The binder covered a largely helical face of a tail assembly chaperone from an unclassified Casjensviridae phage, a surface of hydrophobic side chains interspersed with charged and polar ones. It was an 87-residue minibinder with two long helices. All structures and outcomes here were computed, so every shift in binding is a prediction rather than a measurement.

Target (possibly a single domain): MDTPETFEIPSEPFSFNGKTVQLRGLTLAHIIFIVREHRPALEKLFDKAITGQVEASGFAVAMELAEDFGPVAGRLIACGMGKPELADQMAQLPASAQIVALEIVVRLTLKQEGGLEKLMEIVTQTLIRVNQEMSRRV

Starting binder: MDEEFEKRFKKVLKLFREEFKEFRKELEEFEEEFKKKKKKKKDEEEEEIIEEAFEIFEALYYLRFIIAFLAFLIVVALMEKEEKKSQ

Modelled complex:
């Protein structure tokens, strides 16, 4: 009878409305799934973030972007709980609660996924090399 | 909200907007370079490996965007909290 490896997956508590859940870092599979599922929403949010359509209030822009991010945030938090099916419930959390939960999930993702950190470093170095080539050609 | 607070918000928003524009440019350049490598690979096994690598890198690019956007929201939230405290 095999006993699984006894490595504990690091987790941190997150509390809201008297309930406490454990949040864990995302796997690469979670990240790929979320990007596939939410690509149109991510692209729309990305476009909103870089356009100049908002001229009135910077804070109003930030709140509008935060609300558009809600469904993605909900899936991220639900995956961090190990219960992806709860994404809609997590999307309904207040933005301040979502930010707290997301900070935990993202921080654990970057720390726990040594391979993910390595891949992020490779991607970053690739972007630096591309930028250097673009600057040389200019 | 007073004029000083709004100026600080616009400055923060401008900084993050420039970062998002740079990220989009980098993603588009990465996609173009990836298309060039895909066209050069004629072996079916090599093409499958290249496709899997592209999906992973693309997901990591969007994760970087999500992290930057989260940092922006945190900064905005901290600025709002500090402004209310000073009132």
């Amino acid at each position: 009878m095999d006993t699984p490896e006894t490595f504990e997956i690091p987790s941190e508590p997150f509390s809201f409305n008297g309930k406490t859940v454990q949040l864990r870092g995302l796997t690469l599979a979670h990240i790929i799934f979320i990007v596939r599922e939410h690509r149109p929403a991510l692209e729309k949010l990305f476009d909103k973030a870089i356009t100049g359509q908002v001229e009135a209030s910077g804070f109003a822009v930030a709140m509008e972007l935060a609300e558009d991010f809600g469904p993605v945030a909900g899936r991220l938090i639900a995956c961090g709980m190990g219960k992806p099916e709860l994404a809609d419930q997590m999307a309904q959390l207040p933005a301040s609660a979502q930010i707290v939960a997301l900070e935990i999930v993202v921080r654990l993702t970057l720390k726990q996924e040594g391979g993910l950190e390595k891949l992020m470093e490779i991607v970053t170095q690739t972007l630096i090399r591309v930028n250097q080539e673009m600057s040389r050609r200019v | 909200m007073d004029e000083e607070f709004e100026k600080r918000f616009k400055k923060v928003l401008k900084l993050f907007r420039e970062e998002f524009k740079e990220f989009r440019k980098e993603l588009e350049e990465f996609e173009e370079e990836f298309k060039k490598k895909k066209k050069k690979k004629k072996d079916e096994e090599e093409e499958e490996i290249i496709e899997e690598a592209f999906e992973i890198f693309e997901a990591l690019y969007y994760l970087r965007f999500i992290i930057a956007f989260l940092a922006f929201l945190i900064v905005v939230a901290l600025m709002e909290k500090e402004e209310k405290k000073s009132q």

## Round 1: positions 23 and 67

With F23->L and I67->A, the binder scored above the starting design and became the running best. L23, on the first helix, kept the contact with target F46. On the second helix, I67 had rested against target V106 and L110, whereas A67 only grazed V106. New contacts appeared with target M120, V123 and L127, so less bulk may have let the helix settle differently, though neither change was tested alone.

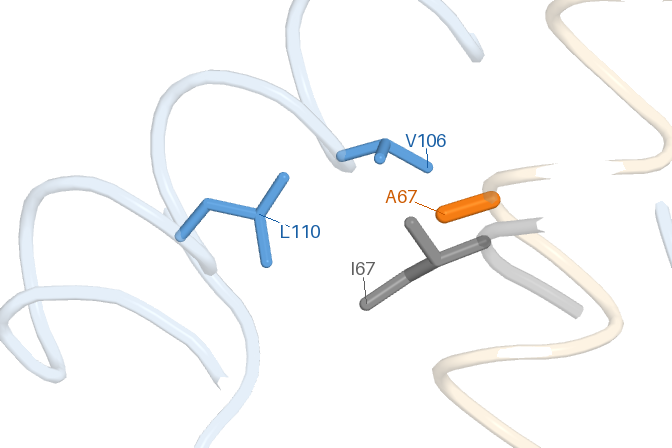
I67->A beside target V106 and L110, with the old side chain gray, the new one orange and target residues blue. Dashes in these pictures mark polar contacts in a single prediction; the text follows the consensus of the predictions, so the two can differ.

## Round 2: position 63

L63->F raised the predicted affinity and was kept. The leucine, midway along the second helix, had touched target I31; the phenylalanine also reached V106, T109 and L116. The larger ring probably filled this mostly hydrophobic hollow more completely.

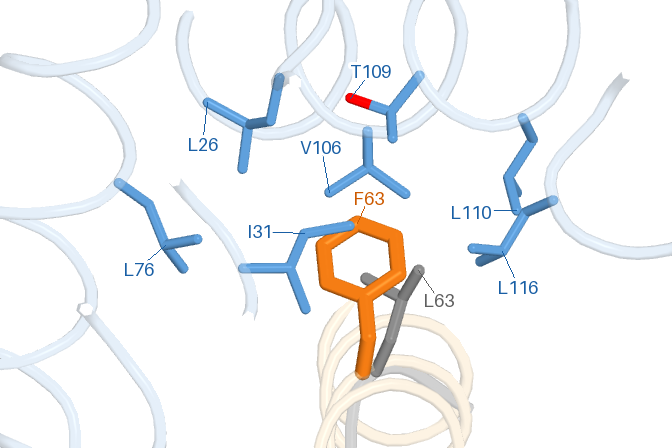
L63->F among target I31, V106, T109, L110 and L116.

## Round 3: positions 60 and 63

The predicted effect of L60->W with F63->Q was strongly negative. L60 had lain against target L28, L119 and M120, next to the hollow holding F63. The variant could not be placed reliably, so its contacts are unknown. A polar amide in that hollow, an oversized tryptophan, or both could have been responsible.

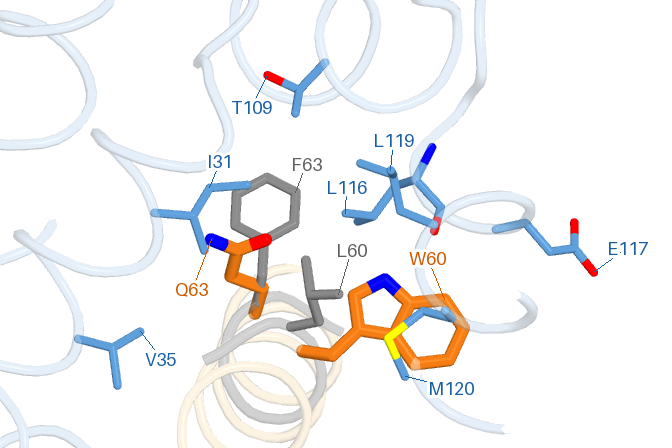
L60->W and F63->Q laid onto the earlier pose, near target I31, L116, L119 and M120.

## Round 4: positions 37 and 59

K37->R and A59->N together were expected to reduce affinity. R37 lost the lysine's contact with target N131. A59 had nestled against target I31, I32 and V35; asparagine kept only V35 and hydrogen-bonded to R39, while nearby binder residues lost touch with target L28 and I32. A larger, polar group may have suited this spot poorly, but its effect was not isolated.

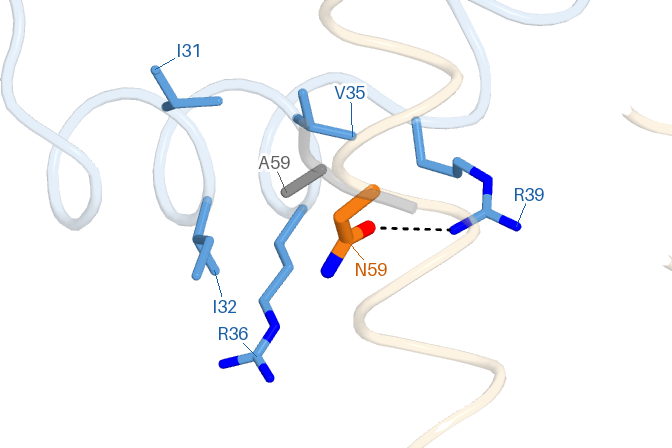
A59->N beside target I31, I32, V35, R36 and R39.

## Round 5: position 60

L60->K left the predicted affinity about the same, and L60 stayed. The lysine gave up hydrophobic contacts with target L28, L119 and M120 for a salt bridge to E113, apparently an even trade.

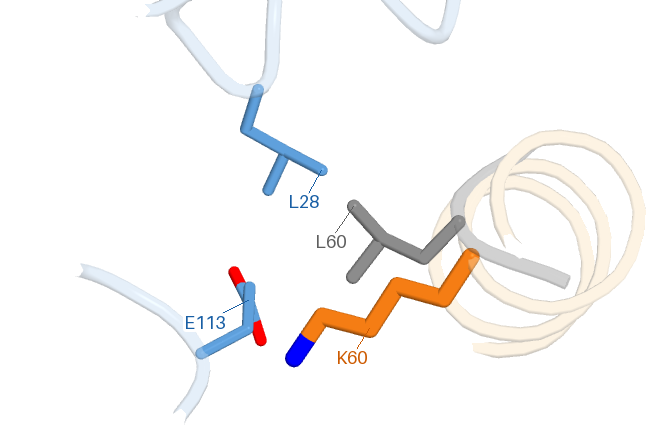
L60->K with target L28 and E113, the old binder laid onto the new pose.

## Round 6: positions 20 and 58

A variant carrying F20->Y and E58->F scored far below the running best. Y20 still lay on target A49 and I50 and added F46. F58 touched target R39 but could not make the glutamate's salt bridge to it. Losing that charge pair is a plausible cause, although the new hydroxyl in a hydrophobic patch may also have cost something.

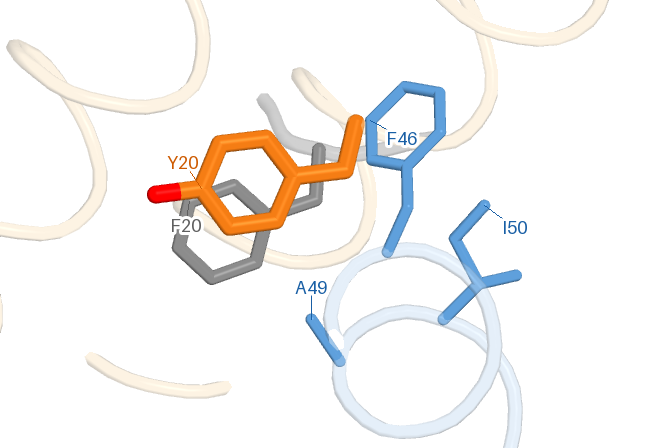
F20->Y against target F46, A49 and I50.

## Round 7: position 17

R17->K had no clear predicted effect and was not kept. The arginine had hydrogen-bonded to the backbone of target A49 and G52 and leaned on I50. Lysine retained the G52 bond and paired with target E55, perhaps making up for what it lost.

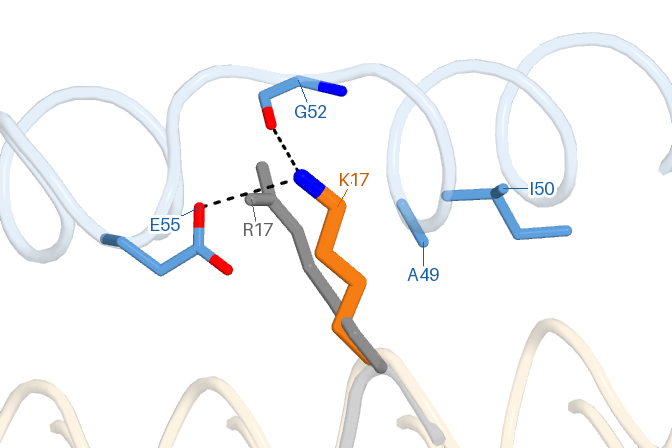
R17->K near target A49, I50, G52 and E55, the old binder laid onto the new pose.

## Round 8: position 69

After the binder change F69->M, the design scored level with the running best, which was retained. The ring had contacted target L45, L65 and F69; methionine held only L65, which binder F72 now touched too. A flexible hydrophobic side chain seemed sufficient here.

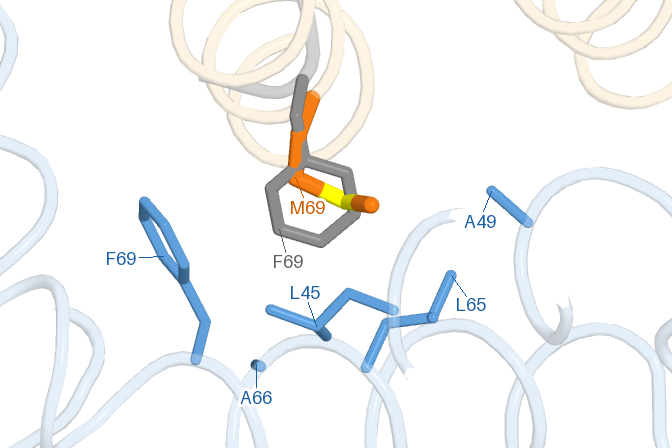
Binder F69->M among target L45, A49, L65, A66 and F69.

## Round 9: positions 38 and 60

Combining K38->V with L60->G was expected to leave affinity essentially unchanged, and neither was adopted. Position 38 made no lasting target contact either way. Glycine gave up all the leucine's packing, suggesting that L60 contributed less than its contacts implied.

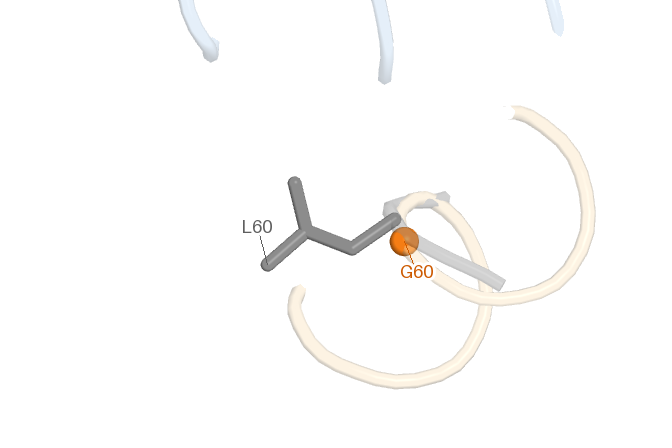
L60->G, the old binder laid onto the new pose, with no target residue close enough to draw.

## Round 10: positions 55 and 80

The predicted effect of the binder changes E55->D and E80->D was neutral, so both glutamates stayed. D55 lost a contact with target I32 but preserved the salt bridge to R36, and D80 still touched target F59. At position 55, charge probably mattered more than length.

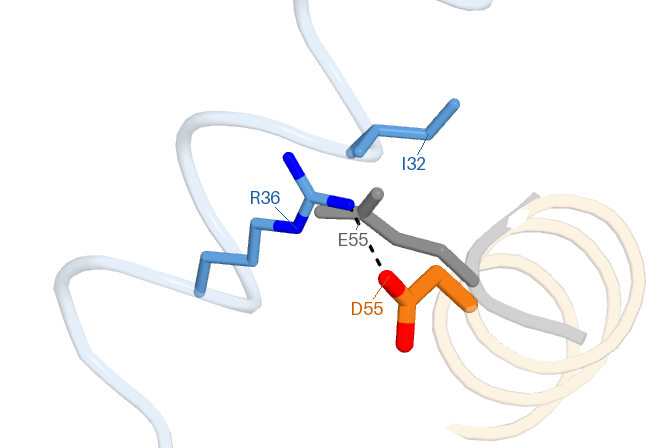
Binder E55->D beside target I32 and R36.

## Round 11: positions 37 and 77

K37->A plus A77->K was expected to enhance affinity, and this became the running best. Where the K37 side chain had touched target N131, A37 hydrogen-bonded to it through the backbone, and binder E33 bonded to it as well. K77 lay against target I99, which alanine had scarcely reached, presumably using its aliphatic stem. Either change could have supplied the gain.

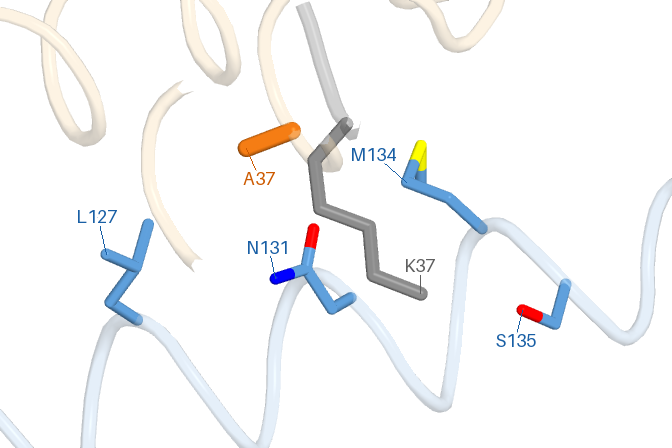
K37->A near target L127, N131, M134 and S135.

## Round 12: positions 60 and 65

Predicted affinity was lower with L60->A and F65->Y. A60 kept target L116 and M120 but lost L28 and L119. F65 had sat on target L45 and F46; tyrosine left L45 and hydrogen-bonded to the F46 backbone. Binder E6 also lost its hold on target S57 and G58. Since even glycine had been tolerated at 60, the hydroxyl is the likelier, though unproven, cause.

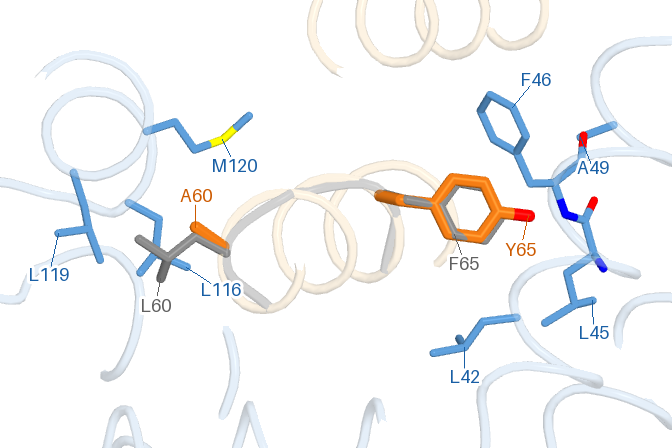
L60->A and F65->Y with target L45, F46, L116, L119 and M120.

## Round 13: position 33

E33->V scored on a par with the running best and was set aside. Valine lost the glutamate's contact with target L127 and its hydrogen bonds to N131. Those bonds apparently added little, as is common where water competes for polar groups.

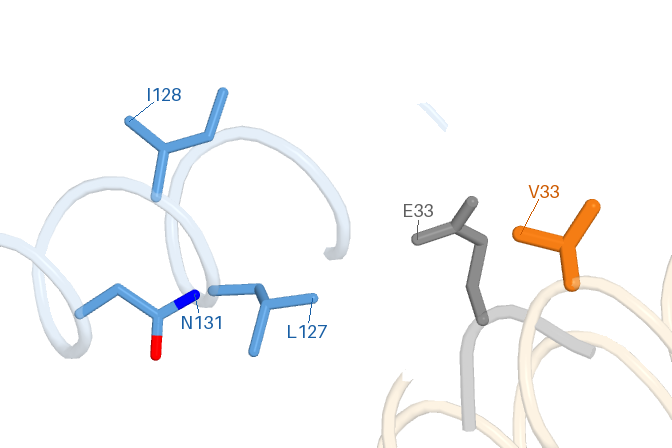
E33->V near target L127, I128 and N131.

## Round 14: positions 10 and 73

Predicted affinity hardly moved with K10->F and L73->I, and neither was carried forward. F10 replaced hydrogen bonds to the backbone of target V54 and E55 with packing on V54. I73 traded target A66 for A62 and I99, while the binder's N-terminus lost contacts with target S57 and F59. Gains and losses may have cancelled.

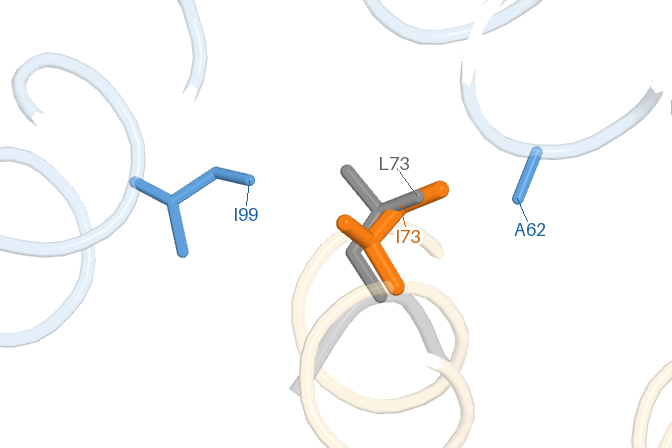
L73->I with target A62 and I99, the old binder laid onto the new pose.

## Round 15: position 13

The predicted effect of L13->F was positive, giving a new running best. This first-helix leucine had touched only target V54, whereas the ring also spanned G58, V61, A62 and L65. The small glycine and alanine probably left room for an aromatic group. Nearby, binder K14 gained a salt bridge to target E55.

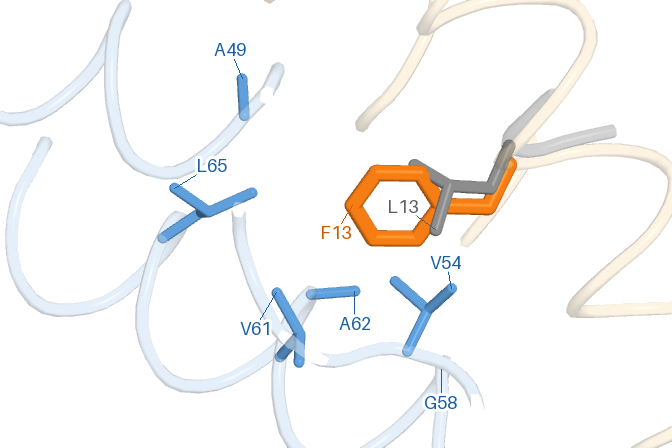
L13->F among target A49, V54, G58, V61, A62 and L65.

## Round 16: position 31

E31->K made no appreciable difference to predicted affinity and was dropped. Neither side chain engaged the target steadily, which probably explains why reversing the charge mattered so little.

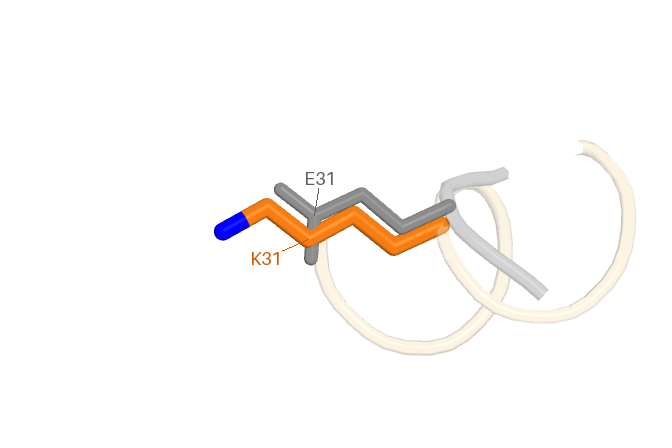
E31->K, with no target residue close enough to draw.

## Round 17: position 74

With I74->V, the binder scored much as the running best did, and I74 remained. Both side chains merely brushed target I99, so the missing methyl group had little packing to lose.

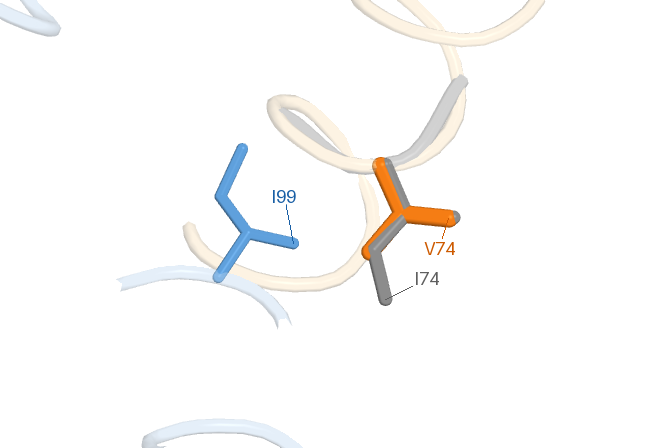
I74->V beside target I99.

## Round 18: position 13

F13->Y was expected neither to enhance nor to reduce affinity, and F13 stayed. Tyrosine kept target V54, V61 and L65 but lost G58 and A62. It hydrogen-bonded to the backbone of target A49 while binder R17 lost its own bond there, an exchange that seemingly gained nothing.

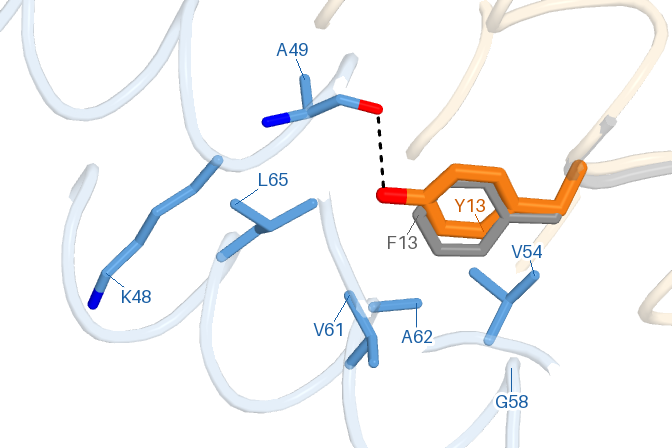
F13->Y among target A49, V54, G58, V61, A62 and L65.

## What the predictions favored

The best design overall came from round 15 and carried L13->F, F23->L, K37->A, L63->F, I67->A and A77->K. It scored far above the start, with a confidently modelled interface.

Final binder: MDEEFEKRFKKVFKLFREEFKELRKELEEFEEEFKKAKKKKKDEEEEEIIEEAFEIFEALYYFRFIAAFLAFLIVVKLMEKEEKKSQ

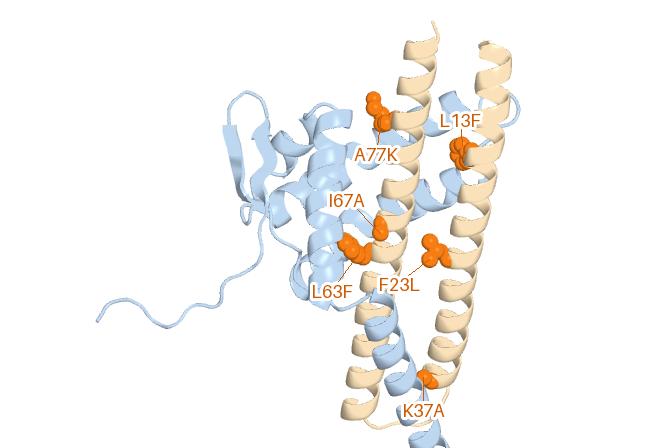
The final complex, target pale blue and binder pale orange, with side chains that differ from the start as orange spheres.

The predictions favored aromatic rings at two binder positions, each supported by a single change: phenylalanine at 63, between target I31, V106, T109, L110 and L116, and phenylalanine or tyrosine at 13, over target V54, V61 and L65. Alanine at 37 and 67, leucine at 23 and lysine at 77 were favored only as parts of paired changes.

Less directly, the predictions supported a small nonpolar residue at binder 59, unhydroxylated rings at 20 and 65 around target F46, and acids at 55 and 58 facing target R36 and R39. Position 17 accepted either arginine or lysine, 69 accepted methionine, and 60 tolerated lysine or glycine despite its hydrophobic neighbors.

The combinations to avoid were W60 with Q63 and Y20 with F58, followed by R37 with N59 and A60 with Y65. Each put a polar group on a hydrophobic part of the target, and the new hydrogen bonds seen at 59 and 65 did not rescue the predicted affinity.